# An antibody against a Brevibacillus lipoyl-binding domain

The surface covered by this antibody consisted of short stretches of strand and their adjoining loops, with a small hydrophobic patch, several charged side chains and backbone groups open to hydrogen bonding. It belonged to a lipoyl-binding domain-containing protein from Brevibacillus. All structures and effects on binding were computed, and none was tested experimentally.

Target: MGLRYDVISPFAGAIERILFRTGERVHEGEVIFTLVDGQKSIDILAPVSGIIDAVEVERGDLVIASMILASIMLRYECERT

Starting antibody Fv: VH: QVQLQESGPGLVKPSETLSLTCTVSGFSVSIGLWHWVRQAPGKGLEWLGVIFSGGYTQYNTPFTSRLTISVDTSKNQFSLKLSSVTAADTAVYYCARDEQGALEHWGQGTLVTVSS VL: EIVLTQSPDFQSVTPKEKVTITCRASQSVSKNLHWYQQKPDQSPKLLIKHASELASGIPSRFSGSGSGTDFTLTINSLEAEDAATYYCQQNYNYPYTFGQGTKLEIK

Structure prediction before any mutation:
Amino acid sequence: MGLRYDVISPFAGAIERILFRTGERVHEGEVIFTLVDGQKSIDILAPVSGIIDAVEVERGDLVIASMILASIMLRYECERT
Amino acid sequence: QVQLQESGPGLVKPSETLSLTCTVSGFSVSIGLWHWVRQAPGKGLEWLGVIFSGGYTQYNTPFTSRLTISVDTSKNQFSLKLSSVTAADTAVYYCARDEQGALEHWGQGTLVTVSS
Amino acid sequence: EIVLTQSPDFQSVTPKEKVTITCRASQSVSKNLHWYQQKPDQSPKLLIKHASELASGIPSRFSGSGSGTDFTLTINSLEAEDAATYYCQQNYNYPYTFGQGTKLEIK
């Protein structure tokens, strides 16, 4: 019953910051990662609101276009007690 | 606790290559961002560059042609090479670990003198 | 390249007084501004991160404020041990840059 959304890198670069951890709530439009491409630091935004289900990268990692960086669970079916 | 320690020759001849190593303990260099900063005697702090653990580098503009920063994960170290040195490169050299853009951990620093 | 300009360059201050040091950026750095203390013959030490967040182990008499281009480091009641040089640093853009430093001496 849960819907999973992948957070992907729009292009090649290096992971500079990771602003959320697995299990944290994120709101659509919040910055989850920053990515360096040349001289620019580029924000990677949450595409949807939900709970960070997984973070697939570490600070300092090189990434390529379309690489999955994290996943967000929109409807969490597990009991939350 | 994360600790950083610079090592290398304290005296380098003009036109030669300055080579330093930062040994990291308490954390893996395979994760994160790793910096070099220097300070000429009596002067302020000067950022030299950073290496991302995956190999991506950024160098301060004056150093782009002379500076190489590299990482050796097997020894848990990262290194600096600065070619074609002059007396202007005499400074205390620091290595530092980045935490979200702040330099949270610093080595003790090592003085390198460029002298004929 | 973002230039950080500190004021004053030097200040001689009586213990227990409030000290204010400013850092002005040549363009907005948002909250990506950090403060360091350096005592003679020592490595720099992080005091304030992200404009206003106190670093671990730093006394509460230190505080930071600002966003964008104008930032302030405040020492609310100066202690003798606070005699040092203070630097601001930005990480908004590469290259990272430091301010020229502010030296505090105790009268």

Antibody residues are marked HC (heavy chain) or LC (light chain), and residues without a prefix belong to the target. Numbering is sequential along each chain. Each mutant was made from, and compared with, the incumbent, the best design up to that point.

## The heavy-chain loops

HC Q100F was predicted to weaken binding to the target. In CDR-H3, the glutamine had lain against R17 and hydrogen-bonded to the backbone of I18. Phenylalanine had no polar group for that bond and only grazed R17, I18 and R59, apparently offering little in exchange.

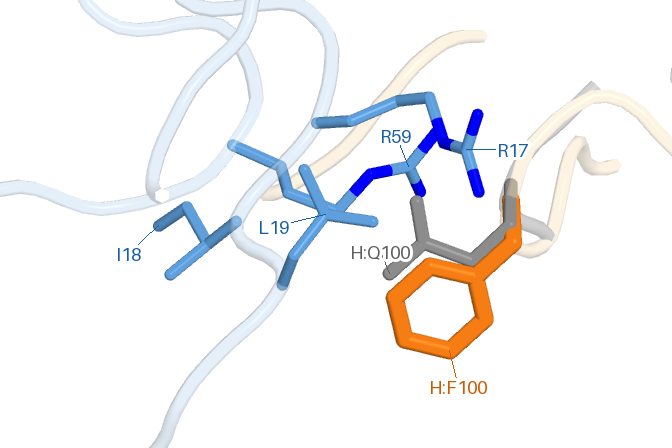
HC Q100F, with the old side chain gray, the new one orange, and target residues R17, I18, L19 and R59 blue. Only one of the repeated predictions is pictured each time, with dashes for its possible hydrogen bonds; the discussion ignores those that don't recur across predictions.

For HC I31A, the short version was likely worse binding. Both residues touched E58 from CDR-H1, but alanine's single methyl group probably covered less of the glutamate's nonpolar stem.

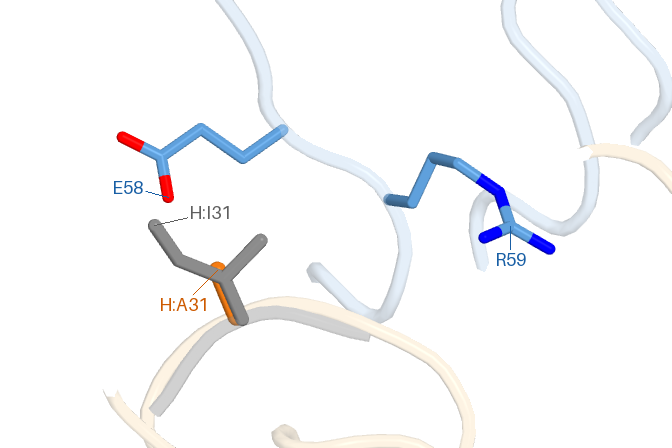
HC I31A with target residues E58 and R59.

Carrying HC F52D, the antibody was expected to attach far less firmly. This CDR-H2 ring had rested on A14, I15, E16, V36 and G60, whereas the mutant could not be placed reliably. Aspartate presumably gave up that hydrophobic packing while bringing a negative charge close to E16.

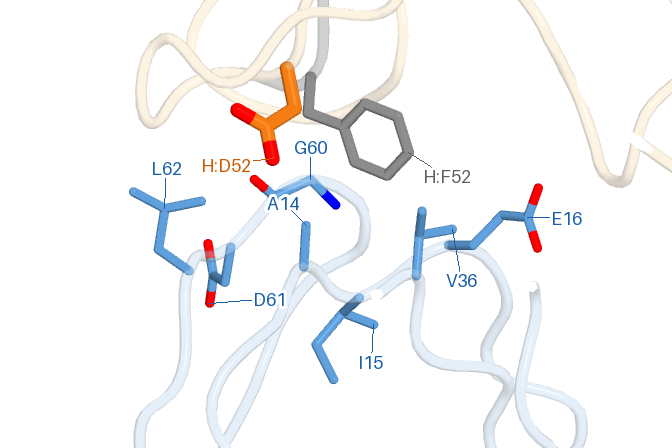
HC F52D laid onto the earlier pose, with target residues A14, I15, E16, V36 and G60.

HC Q100P was a large loss for predicted binding, and no dependable pose emerged. Proline could not replace glutamine's hydrogen bond to I18, and its rigid backbone may also have distorted CDR-H3, which would explain why it fared worse than phenylalanine.

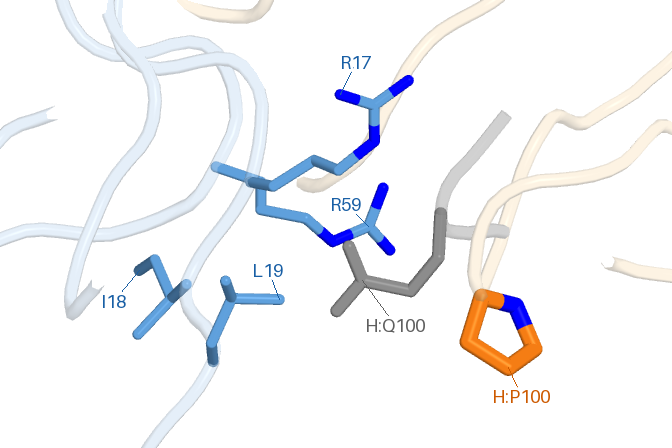
HC Q100P laid onto the earlier pose, with target residues R17, I18, L19 and R59.

HC Y56L greatly weakened modelled binding. The CDR-H2 tyrosine had spanned A14 and V36 and formed a hydrogen bond with the backbone of G38. Leucine, shorter and without a hydroxyl, kept only A14, suggesting that hydrophobicity alone was insufficient here.

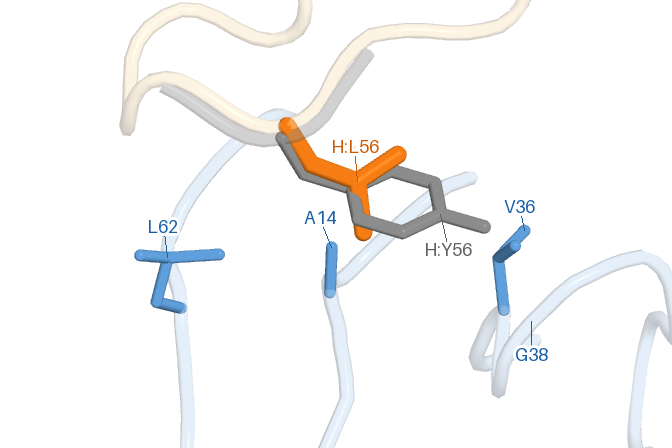
HC Y56L with target residues A14, V36 and G38.

In brief, HC G54T meant likely much worse binding. The CDR-H2 glycine had made a backbone-to-backbone hydrogen bond with G60, but the mutant had no convincing placement. Such a close approach may have left little room for a branched side chain, or required backbone angles that suit glycine.

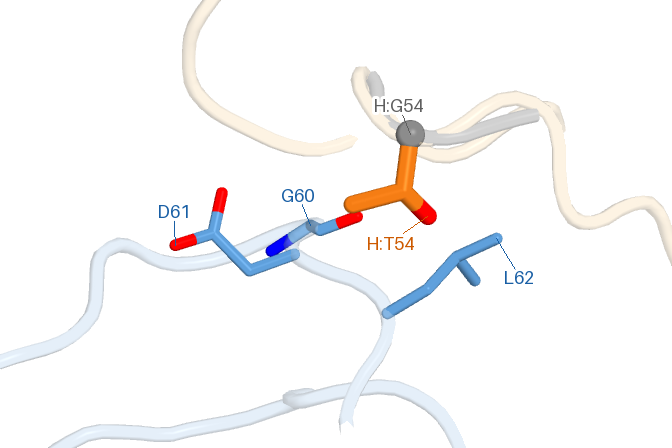
HC G54T laid onto the earlier pose, with target residues G60, D61 and L62.

## The base of CDR-H3 and the tyrosines beside V36

With HC R97D, the antibody was predicted to attach more firmly, and this mutant became the incumbent. Neither residue at the base of CDR-H3 touched the target consistently, so direct contacts did not explain the result. Reversing the charge may have eased the approach to R17 and R59, or altered the loop's shape.

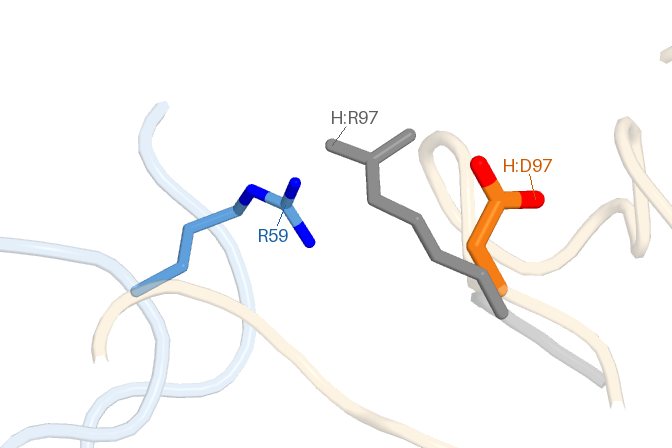
HC R97D with target residue R59.

LC Y94L was a large computed loss for binding. In CDR-L3, tyrosine had hydrogen-bonded to E16 and pressed against both E16 and V36. Leucine retained only V36. A new hydrogen bond from LC N32 to R17 apparently could not make up for letting go of E16.

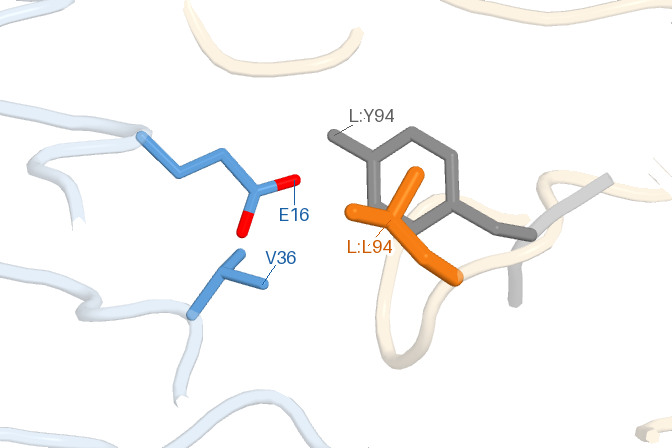
LC Y94L with target residues E16 and V36.

HC Y56W weakened predicted binding. The antibody adopted a different pose, with tryptophan against P10 and F11 in place of tyrosine's contacts with A14, V36 and G38. The larger ring may have fitted the original site poorly, although the shift made a local explanation uncertain.

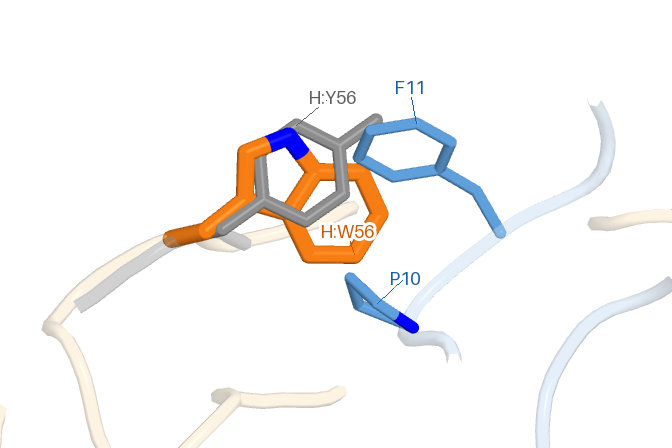
HC Y56W with target residues P10 and F11, the old antibody laid onto the new pose.

The verdict on LC Y94H was likely much worse binding. Histidine kept a hydrogen bond to E16, and LC N32 again gained one to R17, but the packing against E16 and V36 disappeared. Together with the leucine mutant, this suggested that the position needed tyrosine's broad ring as well as its polar tip.

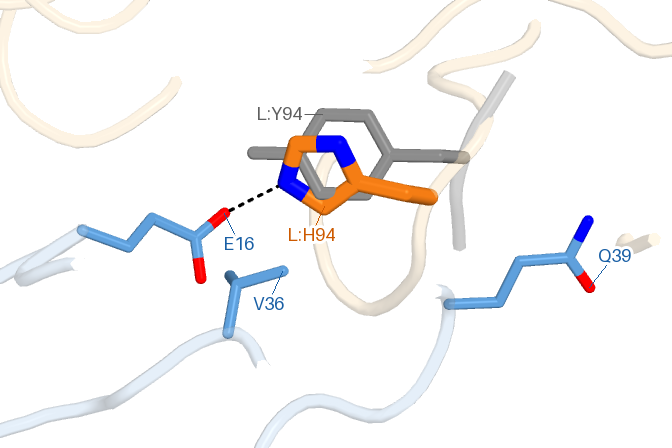
LC Y94H with target residues E16, V36 and Q39.

## CDR-H1 and CDR-H2 along E58 to L62

Bearing HC I31W, the antibody was expected to hold the target far less firmly. Isoleucine had leaned on E58, while the tryptophan mutant yielded no trustworthy pose. Since alanine had also fared worse, a medium-sized side chain seemed to fit this spot best.

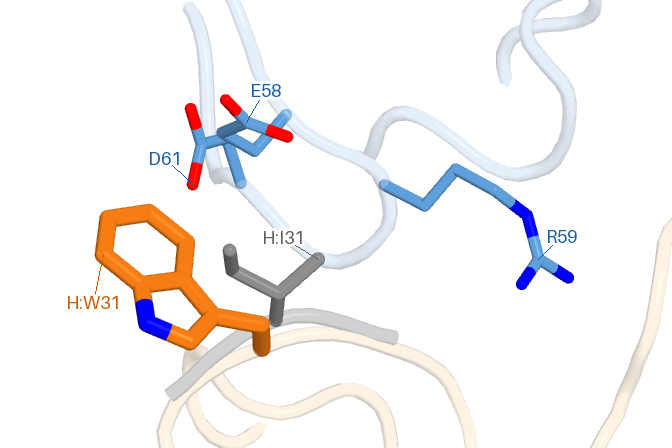
HC I31W with target residues E58, R59 and D61.

HC G54L was a major loss for modelled binding. Leucine preserved the backbone bond to G60 and added contact with D61, but neighbouring HC S53 lost its hydrogen bond to the backbone of R59. Making room for a side chain probably disturbed the loop.

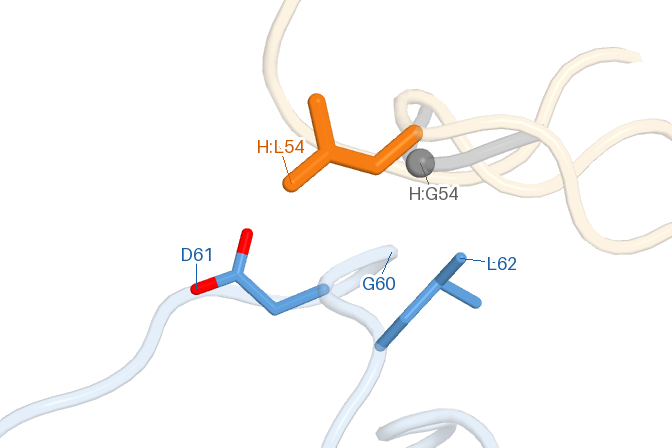
HC G54L with target residues G60, D61 and L62.

HC F52D, now made alongside HC R97D, again sharply weakened predicted binding and left the pose unresolved. The ring's packing around A14, I15 and V36 appeared just as necessary in this background.

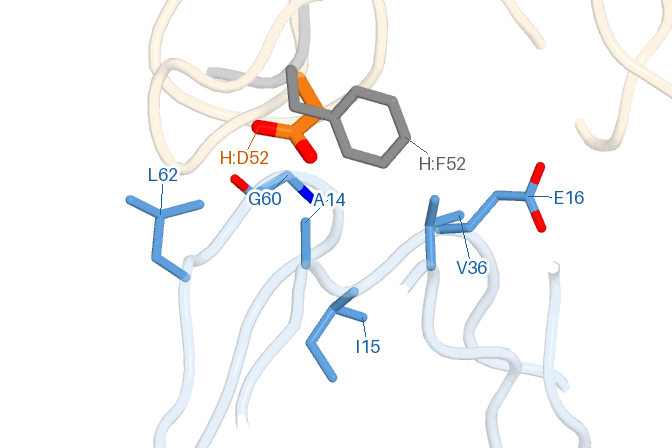
HC F52D laid onto the earlier pose, with target residues A14, I15, E16, V36 and G60.

## Around the target loops bearing Q39 and R59

For HC Q58L, the short version was likely better binding, and the mutation joined HC R97D in the incumbent. The CDR-H2 glutamine had hydrogen-bonded to the backbone of G38, whereas leucine settled against Q39. Nonpolar contact with that residue may have been worth more than a hydrogen bond that competed with water.

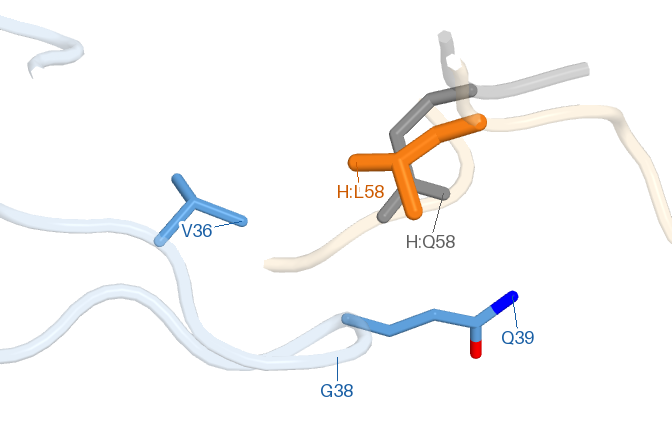
HC Q58L with target residues V36, G38 and Q39.

Carrying HC D98P, the antibody was predicted to attach less firmly. In the incumbent, this CDR-H3 aspartate formed salt bridges with R17 and R59, and its backbone hydrogen-bonded to R59. Proline merely brushed R59, so lost charge pairing was a plausible cause. Elsewhere, V36 lost contact with HC Y56 and gained it with LC Y94.

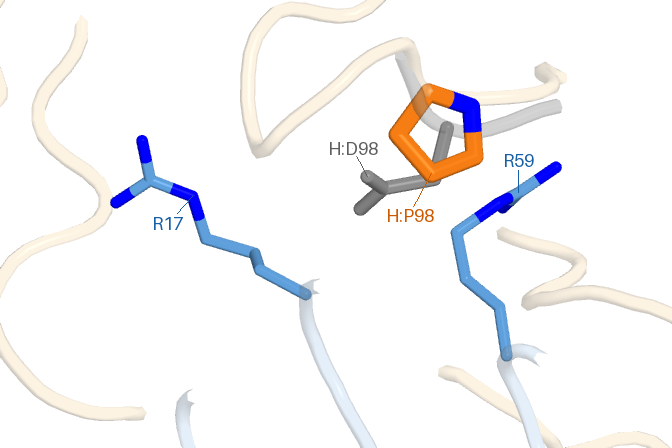
HC D98P with target residues R17 and R59.

HC G32S was a loss for computed binding. Serine kept the CDR-H1 glycine's backbone bond with R59 and added another hydrogen bond to that residue, but HC Y56 came away from V36. The extra bond may have come at the price of a poorer fit elsewhere.

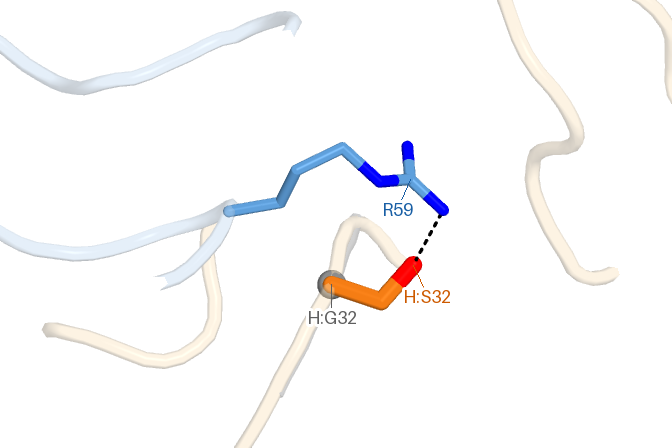
HC G32S with target residue R59.

HC G54W was predicted to weaken binding severely. Where glycine had bonded to the backbone of G60, tryptophan gave no reliable arrangement. As with threonine and leucine, the loop seemed unable to take a side chain and keep its fit.

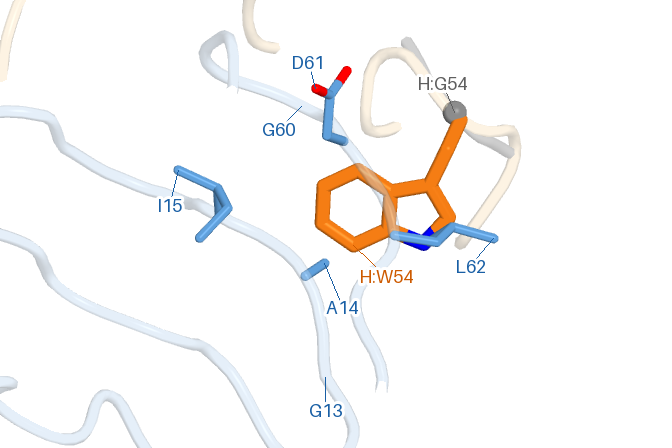
HC G54W laid onto the earlier pose, with target residues A14, I15, G60, D61 and L62.

Repeated with HC Q58L present, HC Y56W again meant likely worse binding. This time tryptophan touched A14 and G38, but it lacked tyrosine's contact with V36 and hydrogen bond to G38. Leucine had lost the same two interactions, suggesting that tyrosine suited the site by supplying both.

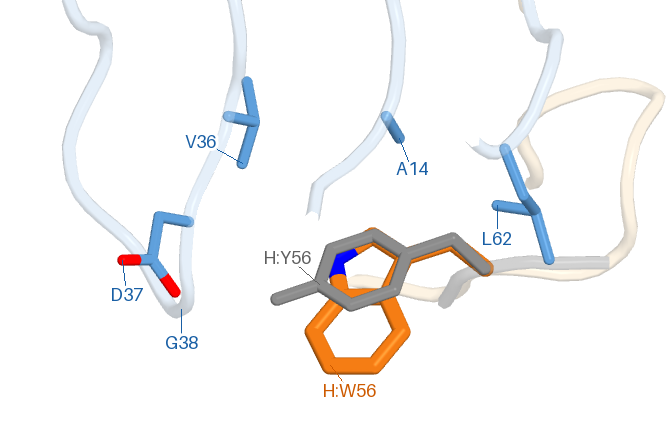
HC Y56W with target residues A14, V36 and G38.

## The whole interface

The best design carried HC R97D and HC Q58L. It was predicted to bind far better than the starting antibody, and its interface was modelled with confidence.

Final antibody Fv: VH: QVQLQESGPGLVKPSETLSLTCTVSGFSVSIGLWHWVRQAPGKGLEWLGVIFSGGYTLYNTPFTSRLTISVDTSKNQFSLKLSSVTAADTAVYYCADDEQGALEHWGQGTLVTVSS VL: EIVLTQSPDFQSVTPKEKVTITCRASQSVSKNLHWYQQKPDQSPKLLIKHASELASGIPSRFSGSGSGTDFTLTINSLEAEDAATYYCQQNYNYPYTFGQGTKLEIK

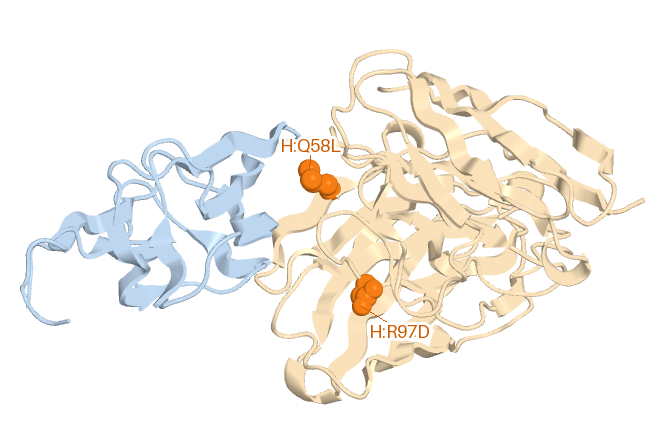
The final complex, with the target pale blue, the antibody pale orange, and the side chains changed by HC R97D and HC Q58L as orange spheres.

The predictions favored aromatic residues on and around the hydrophobic patch: HC F52 across A14, I15, E16, V36 and G60, HC Y56 covering A14 and V36 while bonding to G38, and LC Y94 both touching and bonding to E16. Medium aliphatic side chains suited the flanks, with HC I31 against E58 and HC L58 against Q39. Glycine was preferred where the backbones met, at HC G32 and HC G54.

Facing the target's arginines, the models favored acidic HC D98 for salt bridges to R17 and R59, with aspartate over arginine at HC position 97 despite its lack of steady contact. HC Q100 was preferred beside R17, although its bond to I18 was absent from the final model.

The changes to avoid, by these predictions, were a negative charge in place of HC F52, side chains at the two glycines, proline at HC positions 98 and 100, a much smaller or larger residue at HC position 31, and replacements for either tyrosine that kept only part of its packing and hydrogen bonding.